Mutating an antibody Fv against rat mannose-binding protein C

An arginine, the first of two in a row on a surface loop, lay between the heavy and light CDR3 loops of the starting antibody. It belonged to the target, the C-type lectin domain of rat mannose-binding protein C, where the site also covered neighbouring loops and one face of a helix. All structures and binding changes described here were predicted by computation, and none was observed experimentally.

Target sequence: NVGKKYFMSSVRRMPLNRAKALCSELQGTVATPRNAEENRAIQNVAKDVAFLGITDQRTENVFEDLTGNRVRYTNWNEGEPNNVGSGENCVVLLTNGKWNDVPCSDSFLVVCE

Starting Fv: VH: DVQLQESGPSLVKPSQTLSLTCSVTGDSITREIWSWIRKFPGNRLEYMGYVFPSGNTLYNPSLKSRISITRDTSKNQYYLDLNSVTTEDTATYYCANLDYEYWGQGTLVTVSA VL: DIVLTQSPATLSVTPGNSVSLSCRASQSVSEFLHWYQQKSHESPRLLIKYASELESGIPSRFSGSGSGTDFTLSINSVETEDFGMYFCQQVLTLKITFGGGTKLEIK

The two are predicted to dock like this:
């Protein structure tokens, strides 16, 4: 928990669209860290590589949360985002807390807030 | 080709620790999420817990004070320890990956005086 | 806990006929329901994920439908290899749960 936010991890890997549905059914959204404290809290809850609620699906290289607002806080891993292979429009939190861009169709754990 | 094999005692006395080994071939245990599941007499299935590539674990809350899942990456094995067993722990125990695509054949463990 | 109630407990069918197996959840699990088959002396095998997605390698005579609380596994033209136990599983919550199973047996 950070401030008034609660984070919950899934136990199954799934593509982003399934991840959004899961968090919505649990009356939340896919977690988006807004600062380093929230990033660490999500890292502590995640059991492995997990989606963040951040994409550049609308405008390439403009990363937004799932409500369409541009994110200000970032924590990219070295050399990321690399956009290699095109279609890497989603963002995951690595086990070390750094971010990678990945295809939204790949399956990862989900953290809801 | 991924194969899982459970091994361990078929009979355990009440109050003792049930200890099982899952030997994995065809993949490294550090690349997937591995689990223990049990099936009680009467066909009721219950997940017990998971070990993630990071080494982190997630346990069924009903078992968390009694369960430990560990691994030995050099032997490509992961383990179940269930403390303080009772006759209600009599079940067939399976090791499986998170998506349950690969299951071991199961081992029946009877808890009896 | 989310309780999954499967019905019927036992379903007898002549090979070649079609059947439907029911799974009802005590609260909505949206699409987060999977189906497994377990034949005698075998480990469970995943058939359907997310209510309706057929797992790779599973015959097309199997299908799943439903969302929310009511789910159905259908087998079109049952074959002799299909007899065994069928389980539903919800994966919405951290404490995943299974249904009690339906035994499909030869009539």
């Amino acid at each position: 928990n950070v401030g008034k936010k609660y984070f919950m991890s899934s136990v199954r890997r799934m593509p982003l669209n399934r991840a959004k549905a899961l968090c919505s059914e649990l009356q939340g959204t896919v977690a988006t860290p807004r600062n380093a404290e929230e990033n660490r809290a999500i890292q502590n809850v995640a059991k492995d590589v997990a989606f963040l609620g951040i994409t550049d699906q609308r405008t390439e290289n403009v990363f937004e949360d799932l409500t369409g607002n541009r994110v200000r806080y970032t924590n990219w891993n070295e050399g990321e985002p690399n956009n290699v292979g095109s279609g890497e429009n989603c963002v995951v939190l690595l086990t070390n807390g750094k971010w990678n861009d990945v295809p939204c169709s790949d399956s990862f754990l989900v953290v809801c807030e | 080709d991924v194969q899982l094999q459970e091994s361990g005692p078929s009979l355990v006395k009440p109050s003792q620790t049930l200890s099982l080994t899952c030997s994995v071939t065809g993949d490294s245990i550090t690349r997937e999420i591995w689990s223990w599941i049990r099936k009680f007499p009467g066909n009721r299935l219950e997940y017990m817990g998971y070990v993630f590539p990071s080494g982190n674990t997630l346990y069924n809350p009903s078992l968390k004070s009694r369960i430990s899942i560990t691994r030995d990456t050099s032997k490509n094995q992961y383990y179940l320890d269930l403390n303080s067993v009772t006759t209600e722990d009599t079940a067939t125990y399976y090791c499986a990956n998170l998506d349950y695509e690969y299951w071991g054949q199961g081992t029946l463990v009877t808890v009896s005086a | 806990d989310i309780v999954l109630t499967q019905s019927p407990a036992t379903l007898s069918v002549t090979p070649g006929n079609s059947v439907s197996l029911s799974c009802r959840a005590s609260q909505s699990v949206s699409e987060f329901l999977h189906w497994y088959q377990q034949k005698s002396h075998e480990s469970p095998r995943l058939l359907i994920k997310y209510a309706s997605e057929l797992e790779s390698g599973i015959p097309s005579r199997f299908s799943g439908s439903g969302s929310g609380t009511d789910f159905t596994l259908s087998i079109n033209s049952v074959e002799t290899e299909d007899f065994g136990m069928y389980f539903c599983q919800q994966v919405l919550t951290l404490k995943i749960t299974f249904g009690g199973g339906t035994k499909l047996e030869i009539k």

Binder residues carry H: for the heavy chain or L: for the light chain, and target residues have no prefix. Numbering runs sequentially along each chain.

1. The first candidate changed H:Asp99 to Ile in CDR-H3, where the aspartate had formed a salt bridge with Arg12. Predicted affinity was far lower, and the starting design remained the parent. No reliable bound arrangement emerged. Replacing a carboxylate with a branched hydrocarbon probably suited the charged surroundings poorly.

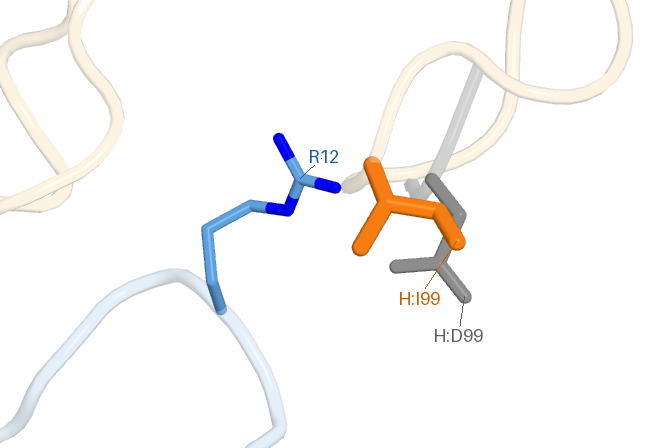
H:Asp99 to Ile beside Arg12, overlaid on the parent's pose, with the old side chain gray, the new one orange and target residues blue. Throughout, dashed lines are the polar contacts of just the one model drawn; the text follows the consensus of the predictions, so the two can differ.

2. Two CDR-H3 mutations came together, H:Leu98 to Tyr and H:Tyr100 to Phe. The leucine had rested against Val11, while the tyrosine had only grazed Arg12. The pair was expected to hurt badly and was dropped. The complex could not be modelled with confidence. A larger ring at H:98 may have crowded the target loop, but neither mutation was tested alone.

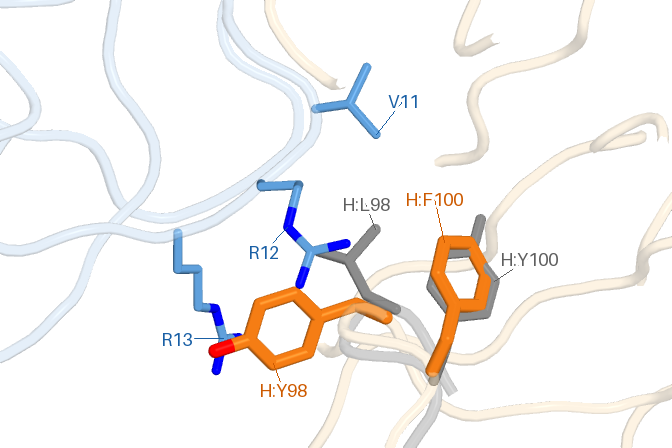
H:Leu98 to Tyr and H:Tyr100 to Phe, with Val11, Arg12 and Arg13.

3. This candidate combined L:Ser30 to Ala in CDR-L1 with L:Glu53 to Trp in CDR-L2. Both old residues had faced the helix, the serine touching Glu25 and the glutamate pairing with Arg18. The combination was predicted to be very harmful, and the parent stood. Its placement on the target was uncertain. Loss of the salt bridge was a plausible cause, though the added bulk or the missing serine hydroxyl could also have contributed.

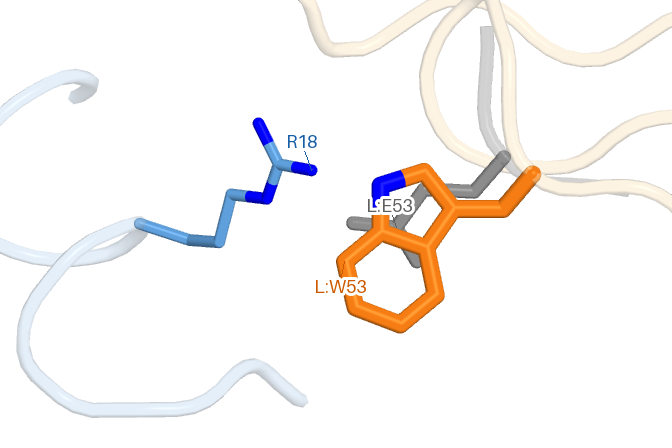
L:Glu53 to Trp near Arg18, superimposed on the parent's pose.

4. In CDR-H2, H:Phe52 to Arg replaced a ring that had lain against Lys47 and Leu109. Predicted affinity was about the same, and the mutation was not kept. The arginine hydrogen-bonded to Ser9 and to the backbone of Ser10 and Ala46. Elsewhere, H:Asn56 met Lys47, H:Asp99 traded its Arg12 salt bridge for contacts with Arg13, and L:Phe32 left Met14. New polar contacts apparently just offset what was lost.

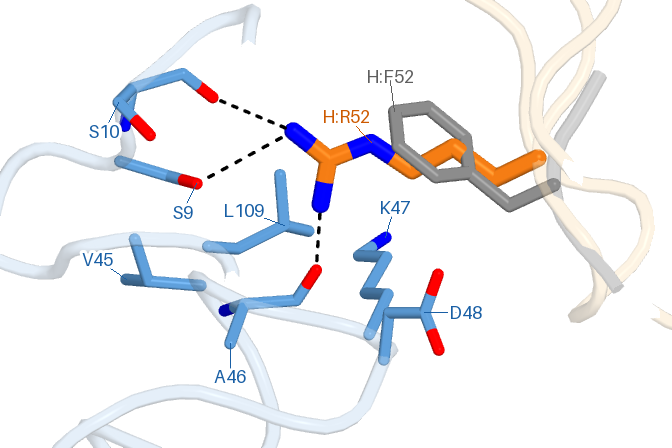
H:Phe52 to Arg among Ser9, Ser10, Ala46, Lys47 and Leu109.

5. At the same position, H:Phe52 to Tyr added a hydroxyl to the ring that had touched Lys47 and Leu109. This was expected to help, and the candidate became the parent. The tyrosine kept both contacts, reached Asp48 and hydrogen-bonded to the Val11 backbone. H:Ser54 gained a hydrogen bond to Asp48 and H:Asn56 met Lys47, although H:Glu32 lost its salt bridge to Arg13 and L:Phe32 its contact with Met14. The likely advantage over arginine was that tyrosine bonded to the backbone without giving up aromatic packing.

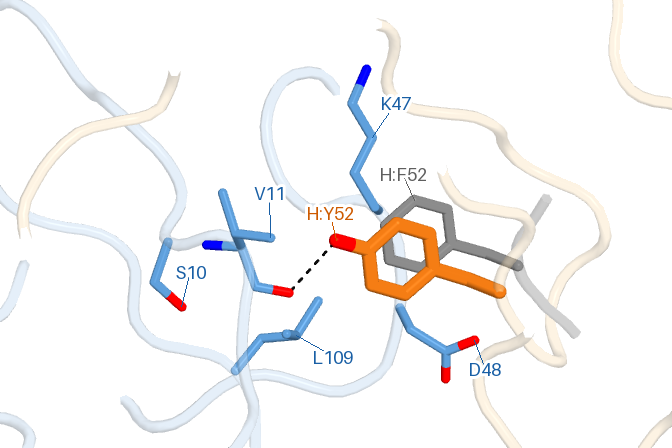
H:Phe52 to Tyr, with Val11, Lys47, Asp48 and Leu109.

6. H:Thr57 to Val in CDR-H2 was paired with H:Leu98 to Val. The threonine had scarcely reached Lys47; in this parent, the leucine lay against Arg12 and hydrogen-bonded to it through its own backbone. The pair was predicted to be harmless but no help, so it was set aside. Both valines preserved the old contacts, H:Glu32 regained Arg13, and L:His34 hydrogen-bonded to Arg12. A bond made by the backbone could presumably survive a shorter side chain.

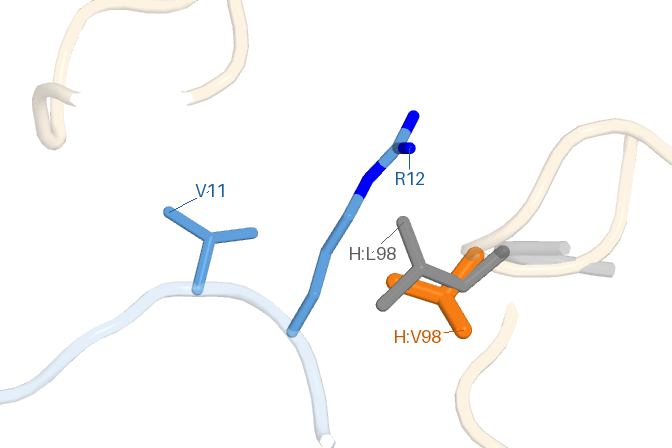
H:Leu98 to Val beside Val11 and Arg12.

7. CDR-L3 received L:Leu92 to Gly and L:Leu94 to Lys. The first leucine had covered Glu25 and Leu26 on the helix, and the second had brushed Ser9 and Val11. Predicted affinity fell steeply, and the parent was retained. There was no trustworthy model of the contacts. Glycine would have removed hydrophobic packing, and lysine added positive charge near an already basic loop, but their effects could not be separated.

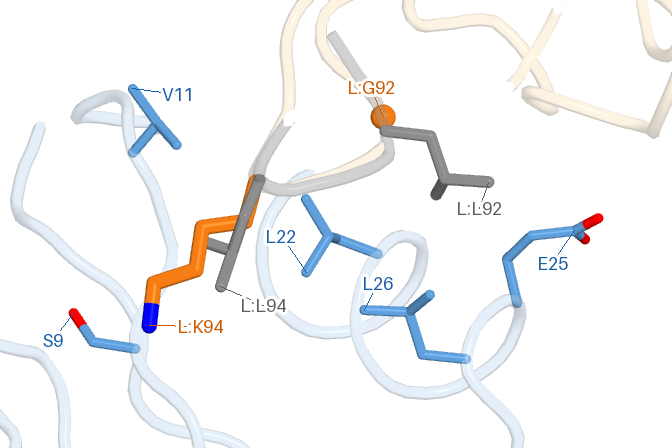
L:Leu92 to Gly and L:Leu94 to Lys, overlaid on the parent's pose, with Ser9, Val11, Leu22, Glu25 and Leu26.

8. H:Ile33 to Thr in CDR-H1 accompanied H:Ser54 to Tyr in CDR-H2. The isoleucine had leaned on Arg13, and the serine had hydrogen-bonded to Asp48 and the Lys47 backbone. Together the mutations were expected to hurt, and neither was carried forward. The threonine made no lasting contact, while the tyrosine lay against Asp48 and Thr95 without the serine's hydrogen bonds. Either loss might have accounted for the decline.

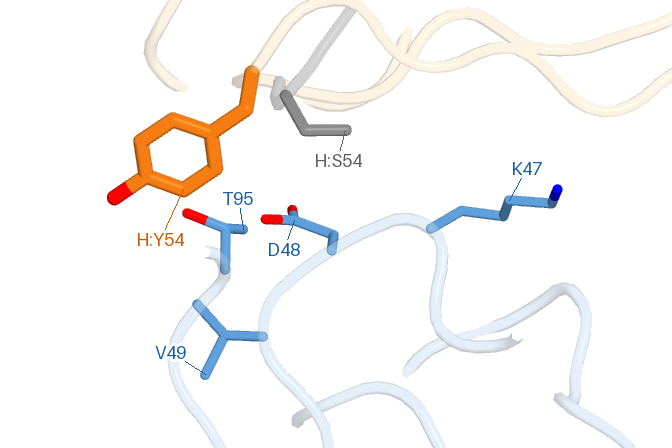
H:Ser54 to Tyr, with Lys47, Asp48, Val49 and Thr95.

9. L:Glu53 to Asp shortened one of the acids paired with Arg18. Predicted affinity hardly moved, and the parent kept its glutamate. Aspartate made the same salt bridge, suggesting that charge mattered more here than reach.

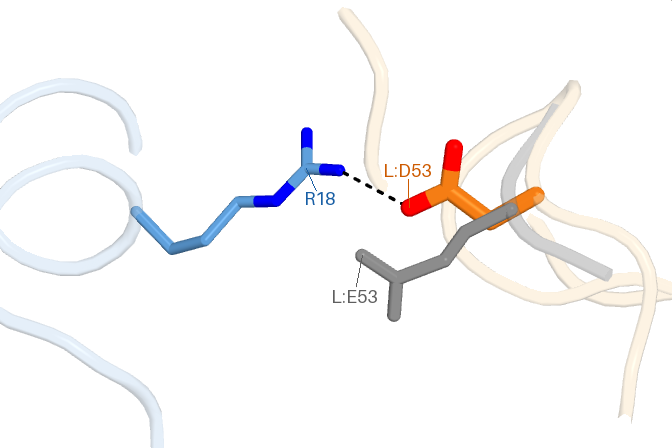
L:Glu53 to Asp beside Arg18.

10. H:Leu98 to Val was tried alone, replacing the leucine that lay against Arg12 and bonded to it through the backbone. It was predicted to be neutral and was not adopted. As in candidate 6, both contacts persisted, H:Glu32 paired with Arg13, and L:His34 bonded to Arg12. Either aliphatic residue seemed to fit, and the extra contacts brought no evident benefit.

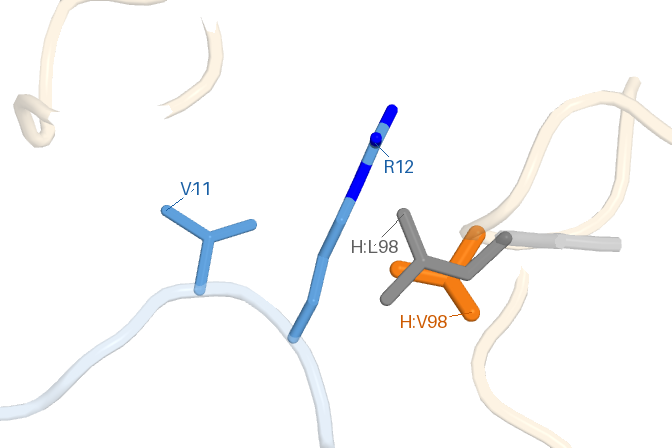
The single mutation H:Leu98 to Val, with Val11 and Arg12.

11. H:Leu58 to Val trimmed a CDR-H2 side chain that had spanned Val11 and Lys47. The mutation was predicted to be harmful, and leucine stayed. Valine touched only Lys47, and H:Ser54 lost a hydrogen bond to Asp48. New light-chain contacts with Val11, Met14 and Leu22 did not compensate. Leucine's extra length was probably needed to reach Val11.

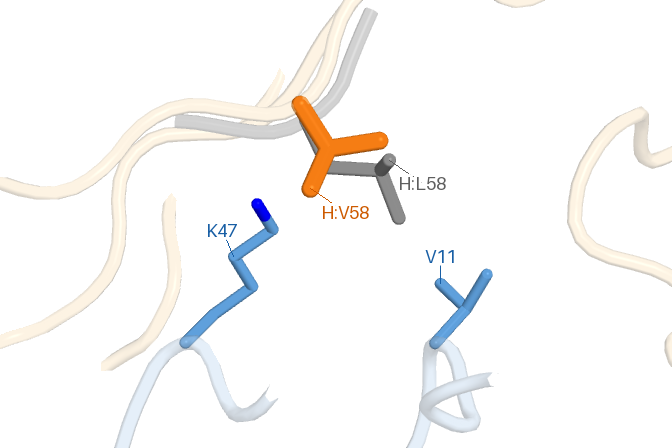
H:Leu58 to Val, with Val11 and Lys47.

12. L:Leu92 to Ile moved the branch point of the side chain resting on Glu25 and Leu26. Predicted affinity was lower, so the parent was unchanged. Isoleucine kept both contacts and added Leu22. H:Glu32 regained Arg13 and L:Leu94 met Val11, while H:Ser54 lost a hydrogen bond to Asp48. These contacts did not readily explain the result; branching next to the backbone may have strained the loop.

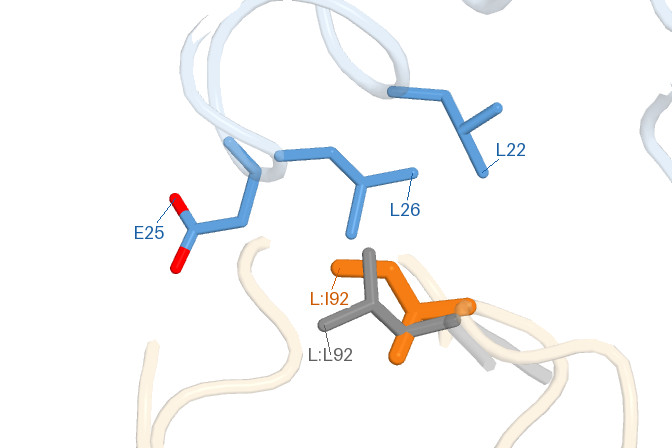
L:Leu92 to Ile against Leu22, Glu25 and Leu26.

13. H:Leu98 to Val returned, now with H:Tyr100 to Gly. The leucine had held Arg12 by packing and a backbone hydrogen bond, whereas the tyrosine had made only glancing contact with it. The pair was predicted to be helpful, and both mutations entered the parent. Valine kept the Arg12 contacts and glycine made no stable contact. L:His34 bonded to Arg12, and H:Ser54 lost a hydrogen bond to Asp48. Since valine alone had been neutral, the gain pointed to glycine, at least alongside valine. The contacts offered no clear reason, though removing the ring may have let CDR-H3 settle more comfortably.

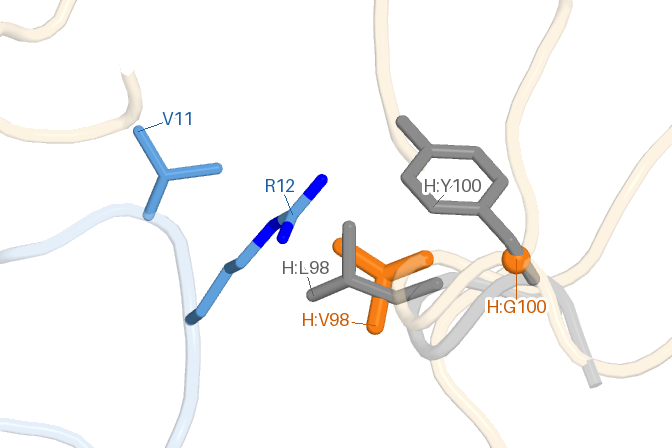
H:Leu98 to Val and H:Tyr100 to Gly near Val11 and Arg12.

14. In CDR-L1, L:Glu31 to Asp shortened the other acid paired with Arg18. It was expected neither to help nor to hurt, and glutamate was retained. The salt bridge survived, as it had at L:53, perhaps because the long arginine could adjust to either acid.

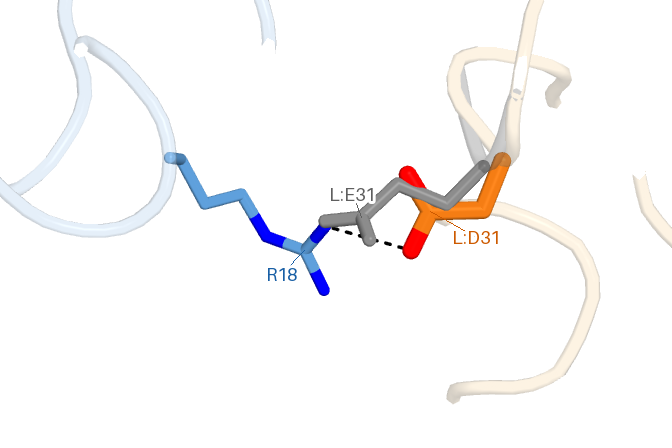
L:Glu31 to Asp beside Arg18.

15. L:Ile96 to Glu put a charge in CDR-L3 where isoleucine had touched Val11. Predicted affinity was higher, making this candidate the parent. Glutamate still lay against Val11, and it added both packing and a salt bridge with Arg12. H:Asp99 recovered its own bridge to Arg12, while L:Gln89 lost a hydrogen bond to that residue. L:Phe32 also met Arg18, and L:Leu94 met Val11. The glutamate's methylene groups probably preserved the nonpolar contact while its carboxylate complemented the arginine.

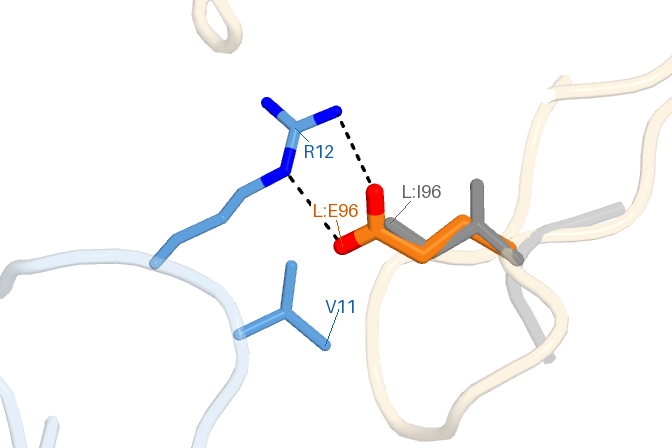
L:Ile96 to Glu, with Val11 and Arg12.

16. H:Ser54 to Thr added a methyl group to a residue that, in this parent, hydrogen-bonded to Asp48 and the Lys47 backbone. Predicted affinity stayed level, and serine was kept. Threonine retained the Lys47 bond and still touched Asp48, but no longer hydrogen-bonded to it; H:Tyr52 also lost contact with Asp48. The bonds to Asp48 therefore appeared dispensable.

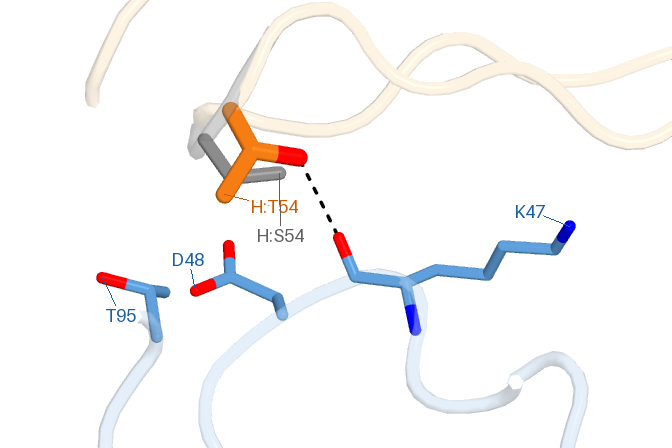
H:Ser54 to Thr, with Lys47, Asp48 and Thr95.

The best design was candidate 15, carrying H:Phe52 to Tyr, H:Leu98 to Val, H:Tyr100 to Gly and L:Ile96 to Glu. Its predicted affinity was far higher than that of the starting Fv, and its interface was modelled with confidence.

Final Fv: VH: DVQLQESGPSLVKPSQTLSLTCSVTGDSITREIWSWIRKFPGNRLEYMGYVYPSGNTLYNPSLKSRISITRDTSKNQYYLDLNSVTTEDTATYYCANVDGEYWGQGTLVTVSA VL: DIVLTQSPATLSVTPGNSVSLSCRASQSVSEFLHWYQQKSHESPRLLIKYASELESGIPSRFSGSGSGTDFTLSINSVETEDFGMYFCQQVLTLKETFGGGTKLEIK

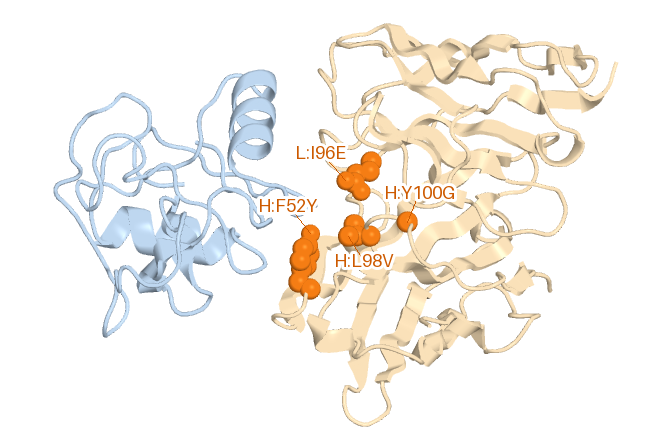
The whole final complex, with the target pale blue, the binder pale orange and the side chains that differ from the start as orange spheres.

The predictions favored acids facing Arg12 and Arg18. Arg12 was held by H:Asp99 and L:Glu96, supported by L:His34 and the backbone of H:98. Arg18 paired with L:31 and L:53, each of which accepted glutamate or aspartate when changed singly. Around these charges, they favored well-fitted packing: tyrosine at H:52 to cover Lys47 and Leu109 while bonding to the Val11 backbone, leucine at H:58 to span Val11 and Lys47, and leucine at L:92 against the helix. A small hydroxyl residue suited H:54, and valine at H:98 with glycine at H:100 suited CDR-H3.

They disfavored isoleucine in place of the acid at H:99, and even conservative beta-branched replacements for the leucines at H:58 and L:92. Bulky aromatics at H:54, H:98 or L:53, glycine at L:92 and lysine at L:94 also looked best avoided, although each was tried only alongside another mutation.